The surface that this nanobody covers lies toward the C-terminal end of a carbonic anhydrase from Actinomycetes. It is built from strands, neighbouring loops and a flank of helix, and it offers a mixture of nonpolar side chains, arginines and accessible backbone groups.

The target sequence is: MHHLIEHARTFSEKIADQREEFARLAQGQQPQALFISCSDSRVIPSMFTGARPGDLFELRTAGNIVPPYQGQTACGVAGSLEFAVHALQVPDIILCGHSHCGAVQGLLREQNVQTMPLVRRWLAKAGHRTRPDEPWQTQGLGEDTAAATQRHVLTQLEHLRSYPFIARRLESGRLRLHGWYYTVETGEVLFAVPGARAFRPL

The starting nanobody is: ELQLVESGGGLVQAGGSLTVSCAASGRTISTYAMGWSRQAPGKERELVAVIFTDGGTFYADTVKGRFTISRDNAKNTLYLQMNSLKPEDTAMYYCAAAGGGSSFFDYWGQGTQVTVSG

Here is the predicted structure of the unmutated complex.
């Protein structure tokens, strides 16, 4: 905790030669994208994209989960999506999963989250149902978190398409969706190939 | 608006070769990832190949080594060269485009039928 406090205390001094650039942020924002990623501490979107303040509108959830559209039901995810798309009119949404995702591991091994009822209820919103009568398992069973995470990214992209204000902008070409997979140990970023259940390097 | 029209399908003997084409109009294809998908009777549509804006390619395992995707930006045309054709390659072949790095094909053609006999 002490190192975080010390860096925060002196941050204004560390940016002294950038003071004019930072001051302009008070005039508003026009982010290039909405970036949806996991809350995992090893995932820092601005670091691996080189984004500066104002470039990304960020939404971070455990497991980069986007619940399917639920009509008038308000939640932090739905509100963030609406603001990014309606108010900020972002041209792109990036949904980024990552290697060694604890939430995906919980989907693969449901017993690991049985003592965390709020986590279990949140994971249920991920929309995965490999078989109606079995615990959550993927075909790579247990050991292949990477393949499961990539499948999970594709499912969350479909949930994004269920939001009417997103669907309309996709149809008109004013918005694009991107599926990414970030490898925390190498820094490599893969993207979802259109029309395939496969990912490739950027 | 980008429009895609496929041509060049037909009947071919097993082991033979065929090239299908996709003529694009309304916009240039140079800024799109272009692809071919196919759908056999009673099966789901499956990806065959993609060519990205940087010239990189992706092939389904079932066609790798036999099929070659290419494009001619000057003619605004996408090609699929199919060699060593098998009866299981019989399908309706669709041209598709994904703009702006999208992970979805947003534009589709009407398809051209390829039938492999023998």

All structures and binding effects described here are computed, and however reasonable they seem, none has been measured. Residues are numbered sequentially along each chain, without an antibody numbering scheme.

At the start, the binder's CDR3 lies against the target's strands, where Ser103 hydrogen-bonds to the target backbone. Binder Phe104 rests on target Leu157, Arg161 and Leu177, while binder Ala98 and Phe105 meet target Pro194. Phe52 and Phe58 of CDR2, together with framework Leu47, cover parts of the target from Phe191 to Arg200. Each trial alters the working design, meaning the best one so far, and is judged against it.

Trial 1 puts methionine in place of Phe105 in the binder's CDR3, and the substitution is expected to hurt. The phenyl ring lies against target Pro194, a common pairing in which an aromatic face receives the proline's ring hydrogens. Methionine is nonpolar but flexible and has no such face, which may be the difficulty. The variant cannot be placed reliably on the target.

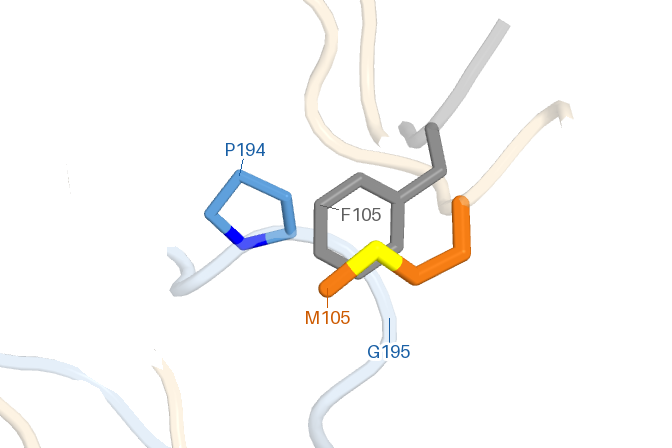
Methionine in place of binder Phe105 near target Pro194 and Gly195, with the old side chain gray, the new one orange and the target's residues blue. Dashes in these pictures mark polar contacts in a single prediction; the text counts only contacts that most of the models share.

In trial 2, tyrosine in place of Phe105 is also expected to hurt. The ring that meets target Pro194 is retained, yet no dependable binding arrangement emerges. Aromatic character alone therefore seems insufficient, perhaps because the added hydroxyl finds neither room nor a partner.

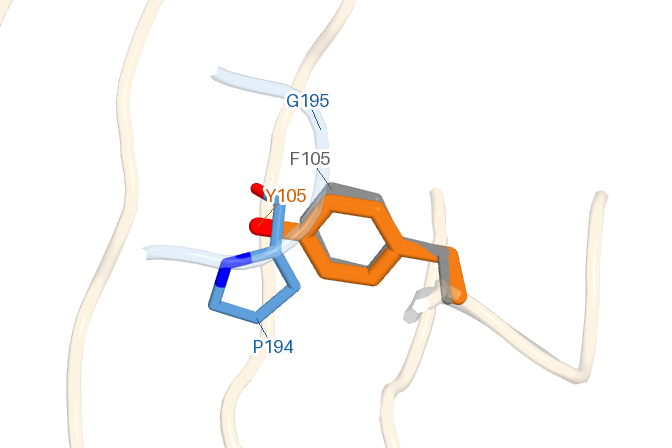
Tyrosine in place of binder Phe105, laid onto the earlier design's pose beside target Pro194 and Gly195.

Valine in place of Phe105, in trial 3, is expected to hurt as well. Its contacts are uncertain, but a short, branched side chain would probably cover less of target Pro194. Taken together, these replacements suggest a preference for a flat, wholly nonpolar ring.

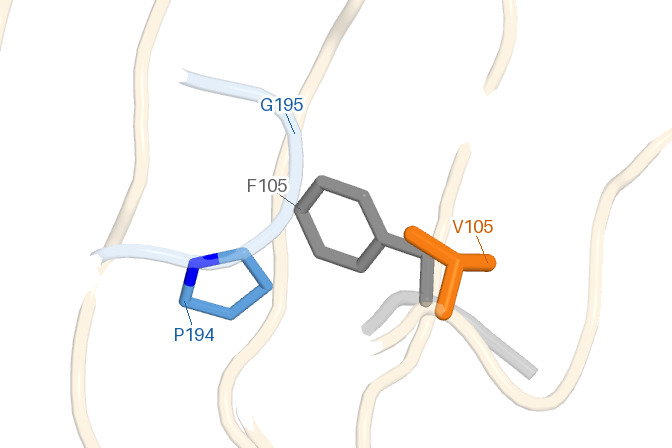
Valine in place of binder Phe105, superimposed on the earlier pose with target Pro194 and Gly195.

Trial 4 moves to CDR2 with isoleucine in place of Phe58, which is expected to hurt. The original ring spreads across target Val193, Ala196 and Ala198. The variant has no well-defined position on the target, so it is only an inference that these small side chains are better covered by a broad ring than by a branched chain.

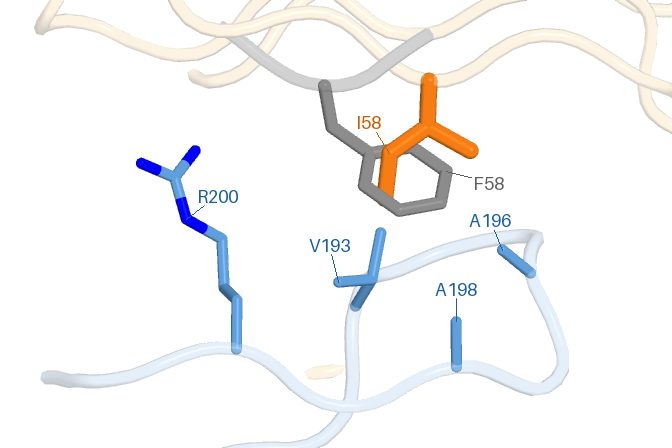
Isoleucine in place of binder Phe58, with target Val193, Ala196, Ala198 and Arg200.

With tryptophan in place of Phe104 in CDR3, the substitution in trial 5 is expected to hurt. Phenylalanine fits against target Leu157, Arg161 and Leu177, whereas the tryptophan variant yields no trustworthy model of the complex. The larger indole may be too bulky for this site between helix and strand.

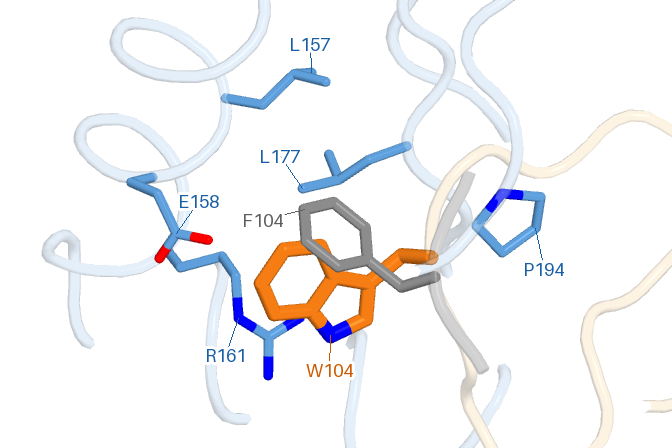
Tryptophan in place of binder Phe104, among target Leu157, Glu158, Arg161 and Leu177.

Trial 6 places glycine in place of Ser102 in CDR3, and this is expected to hurt. Serine only grazes target Leu177, His178 and Pro194, so lost contact hardly explains the result, and the variant's placement is unresolved. Glycine here extends a run of three glycines, possibly making the loop more costly to order on binding.

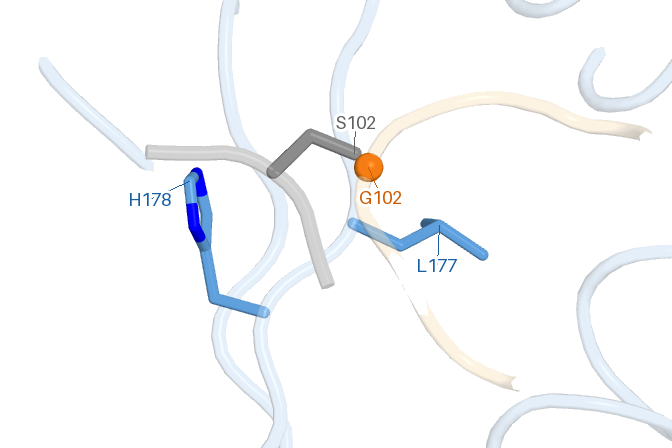
Glycine in place of binder Ser102, beside target Leu177 and His178.

Glutamate in place of Phe52 in CDR2 is expected to hurt in trial 7. The phenyl ring contacts target Phe191, Val193 and Arg200. A carboxylate could in principle pair with the arginine, but the variant gives no convincing bound structure. Bringing a charge against the two nonpolar residues, while removing their cover, probably costs more than such a pair would return.

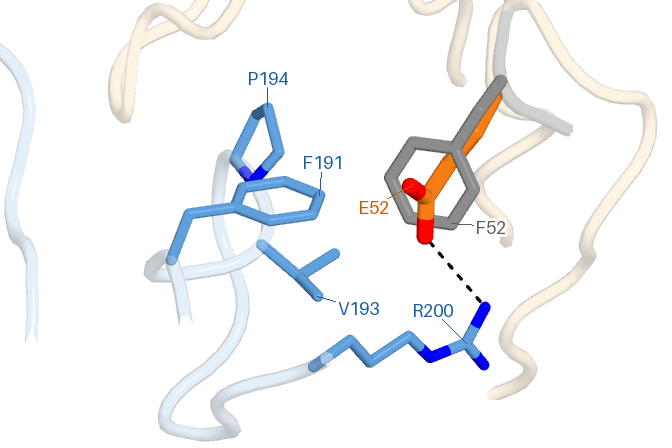
Glutamate in place of binder Phe52, facing target Phe191, Val193, Pro194 and Arg200.

Trial 8 combines tyrosine in place of Thr57 in CDR2 with tyrosine in place of Ser102 in CDR3, and the pair is expected to hurt. Both original residues make only glancing contact, the threonine with target Arg200 and the serine with target Leu177, His178 and Pro194. Where the new rings would sit is unclear. Crowding is possible, but neither substitution can be blamed individually.

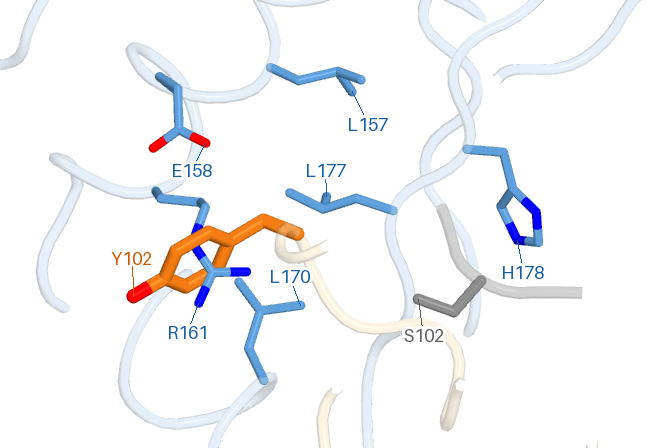
Tyrosine in place of binder Ser102, laid onto the earlier pose with target residues including Arg161, Leu177 and His178.

In trial 9 the binder carries tryptophan in place of Phe58, a change that is expected to hurt. No reliable arrangement replaces the packing against target Val193, Ala196 and Ala198. Since isoleucine also fares poorly here, the site seems to select for the size and shape of phenylalanine as well as its hydrophobicity.

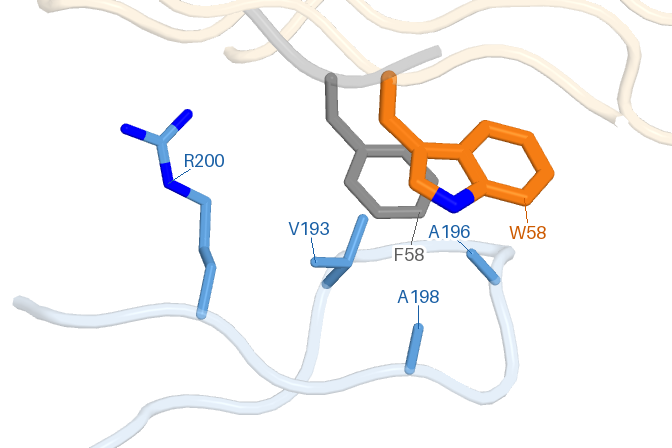
Tryptophan in place of binder Phe58, near target Val193, Ala196, Ala198 and Arg200.

Trial 10 puts asparagine in place of Asp106 in CDR3, and it is expected to help greatly. Aspartate has no consistent partner on the target, and asparagine merely brushes target Leu170, so the contacts do not account for so large an effect. The amide keeps nearly the same shape without the negative charge, and may be easier to withdraw from water at the rim of the interface. Asn106 enters the working design.

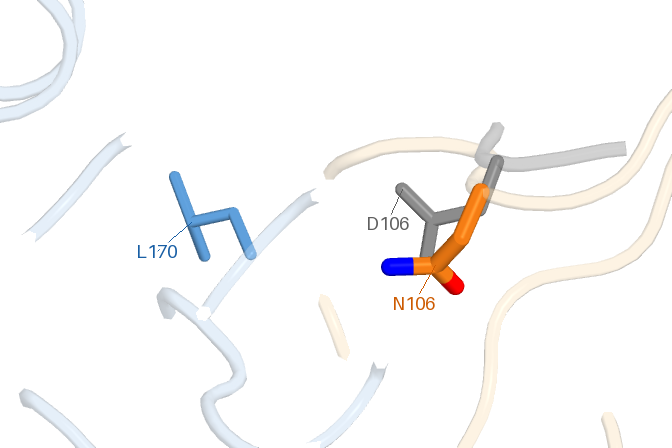
Asparagine in place of binder Asp106, near target Leu170.

Alanine in place of Phe104 and leucine in place of Phe105, made together in trial 11, are expected to hurt badly. In the working design, the first ring contacts target Leu157, Glu158, Arg161 and Leu177, and the second covers target Pro194 and Gly195. Without them the binder has no clear docking position. Loss of packing surface is the likely cause, though each substitution's share is unknown.

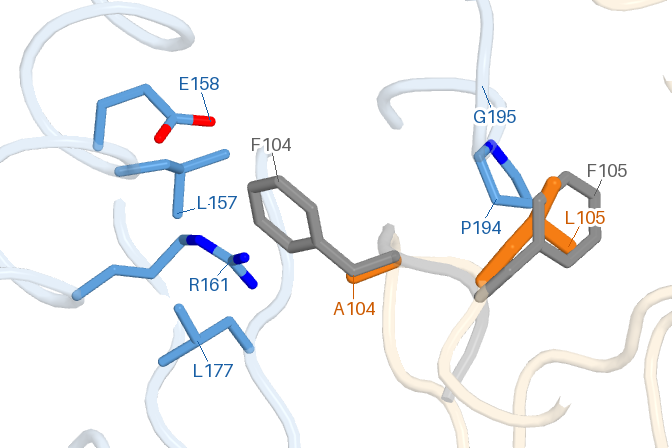
Alanine and leucine in place of binder Phe104 and Phe105, laid onto the earlier pose with target Leu157, Arg161, Leu177 and Pro194.

In trial 12, tyrosine in place of Phe52 is expected to hurt. The new ring keeps target Val193 and Arg200 but loses Phe191. Binder Phe58 also loses its packing against target Val193 and Ala198, while binder Ala33 gains contact with target Pro194. Accommodating one hydroxyl apparently shifts the fit enough to disturb a neighbouring ring.

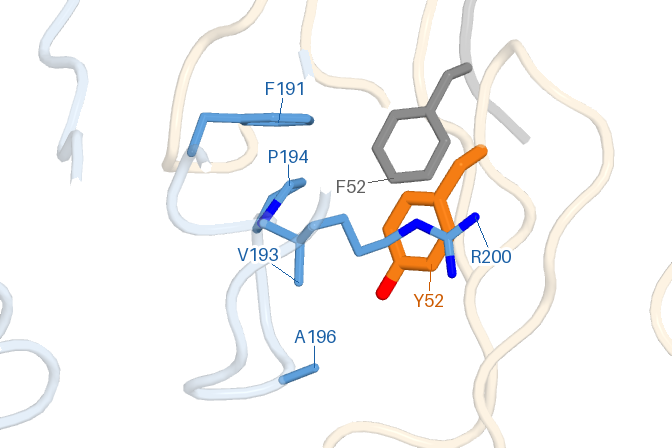
Tyrosine in place of binder Phe52, with target Phe191, Val193, Pro194 and Arg200.

Trial 13 repeats methionine in place of Phe105, now alongside Asn106, and it is expected to hurt severely. The ring's contact with target Pro194 and Gly195 gives way to a complex too uncertain to describe. The improvement next door evidently does not relieve the need for phenylalanine.

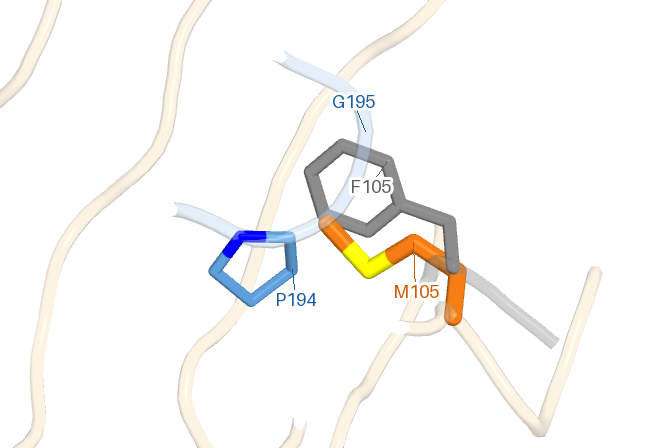
Methionine in place of binder Phe105, beside target Pro194 and Gly195.

Glycine in place of Ser103, the CDR3 substitution of trial 14, is expected to hurt greatly. Serine pairs its backbone with that of target Leu177, nestles against His178 and Ala192, and hydrogen-bonds to the backbones of Gly179 and Ala192. Glycine could keep the main-chain pairing, but it lacks the hydroxyl and loosens the loop. The variant finds no settled position, consistent with serine serving as an anchor.

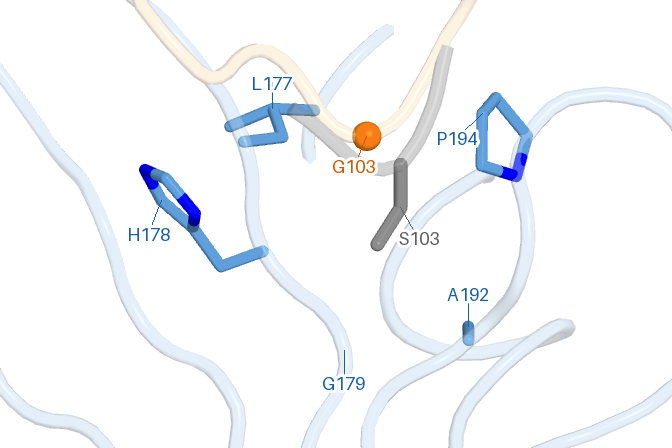
Glycine in place of binder Ser103, superimposed on the earlier pose with target Leu177, His178, Gly179 and Ala192.

Trial 15 introduces proline in place of Gly99 in CDR3, which is expected to help by a wide margin. Glycine scarcely reaches target Arg176, whereas the proline ring packs against it. The loop's other contacts also shift. Binder Phe104 gains target Leu170 and gives up Leu157, and binder Asn106 now hydrogen-bonds to the backbone of target Leu170 and rests on Gly173. Binder Ser102 loses its packing on target Arg176 and its hydrogen bond to the Leu177 backbone. Besides adding surface, proline probably restrains a glycine-rich loop in a useful shape. The working design now carries Pro99 and Asn106.

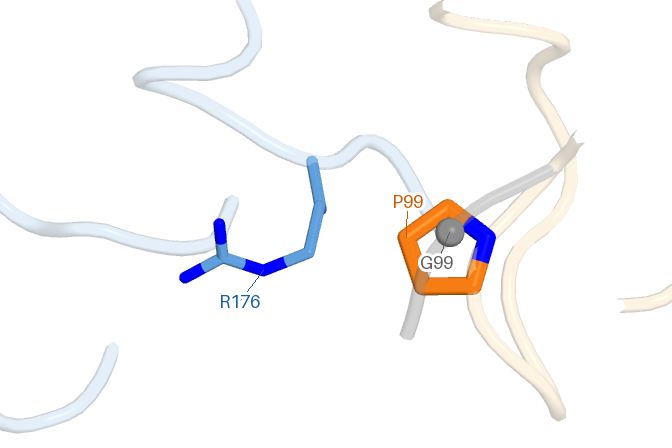
Proline in place of binder Gly99, next to target Arg176.

In trial 16, phenylalanine in place of Gly101 accompanies glycine in place of Ser102, and together they are expected to hurt greatly. The new ring packs against target Phe191, where Gly101 makes only faint contact with His178 and Phe191, and position 102 keeps the same light contacts. Nothing in these contacts explains the loss. Glycine at 102 is unfavourable by itself in trial 6, which makes it a suspect without clearing the phenylalanine.

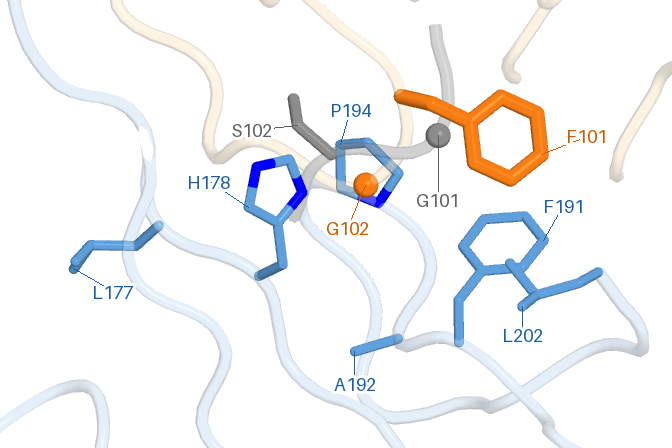
Phenylalanine in place of binder Gly101 and glycine in place of Ser102, with target Leu177, His178, Phe191 and Leu202.

Trial 17 pairs leucine in place of Gly101 with tyrosine in place of Phe104, a combination that is expected to help. Leucine reaches target Phe191 and Leu202, a nonpolar patch that glycine leaves largely unused. Tyrosine retains the contacts with target Arg161 and Leu170 and adds Leu177, and its hydroxyl may be tolerated because the arginine makes this site partly polar. Either substitution could be responsible, and both pass into the working design.

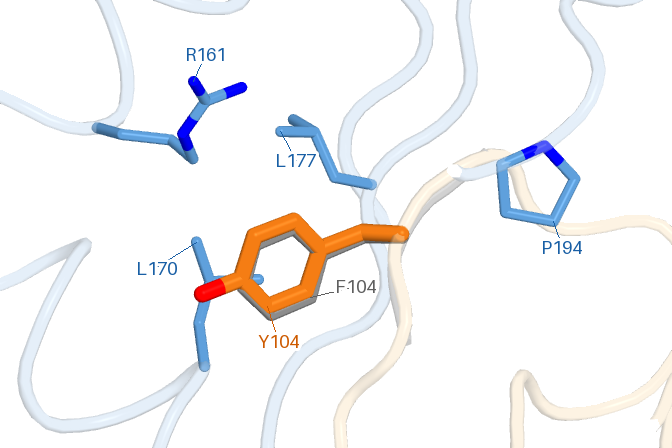
Tyrosine in place of binder Phe104, among target Arg161, Leu170, Leu177 and Pro194.

Threonine in place of Ser103, in trial 18, is expected to hurt severely. It preserves the hydrogen bonds to target Leu177 and Gly179 and touches Leu157, but loses the bond to Ala192 and the packing on His178. Binder Tyr104 trades target Leu170 for Leu157 and a hydrogen bond to Glu158. Meanwhile binder Leu101 leaves target Leu202, and binder Asn106 loses its bond to the target's Leu170 backbone. The extra methyl group seems to displace the loop from a closely fitted site, and serine is retained.

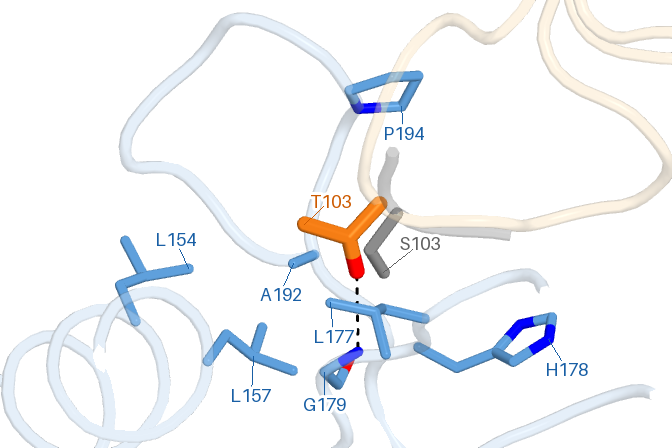
Threonine in place of binder Ser103, with target Leu157, Leu177, His178, Gly179 and Ala192.

The best design overall is that of trial 17, which carries Pro99, Leu101, Tyr104 and Asn106. Its interface is modelled with confidence, and it is predicted to bind far better than the starting nanobody.

Its sequence is: ELQLVESGGGLVQAGGSLTVSCAASGRTISTYAMGWSRQAPGKERELVAVIFTDGGTFYADTVKGRFTISRDNAKNTLYLQMNSLKPEDTAMYYCAAAPGLSSYFNYWGQGTQVTVSG

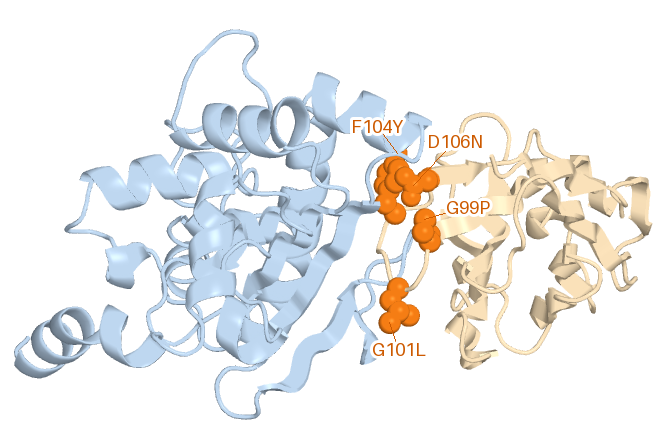
The whole final complex, with the target pale blue, the binder pale orange and the side chains that differ from the start as orange spheres.

For this target, the predictions favour a CDR3 fastened to the strand backbone by serine at 103, small enough to fit and able to hydrogen-bond to target Gly179 and Ala192. They favour phenylalanine at binder position 52 against target Phe191, Val193 and Arg200, at 58 over Val193, Ala196 and Ala198, and at 105 on Pro194. Binder Leu47 and Ala98 add packing, and binder Asp54 forms a salt bridge with target Arg200 in the final model, although no trial tests these three.

Around that core, the preferred binder has proline at 99 against target Arg176 and a neutral amide at 106, which in the final model bonds to the backbones of target Leu170 and Leu175. Leucine at 101 and tyrosine at 104 are supported as a pair, and serine is best kept at 102. The predictions weigh against negative charge at 52 or 106, glycine at 102 or 103, tryptophan at 104, and the smaller or larger side chains tried at 58 and 105. Even modest additions are best avoided where the fit appears close, whether a hydroxyl on Phe52 or Phe105 or a methyl group on Ser103.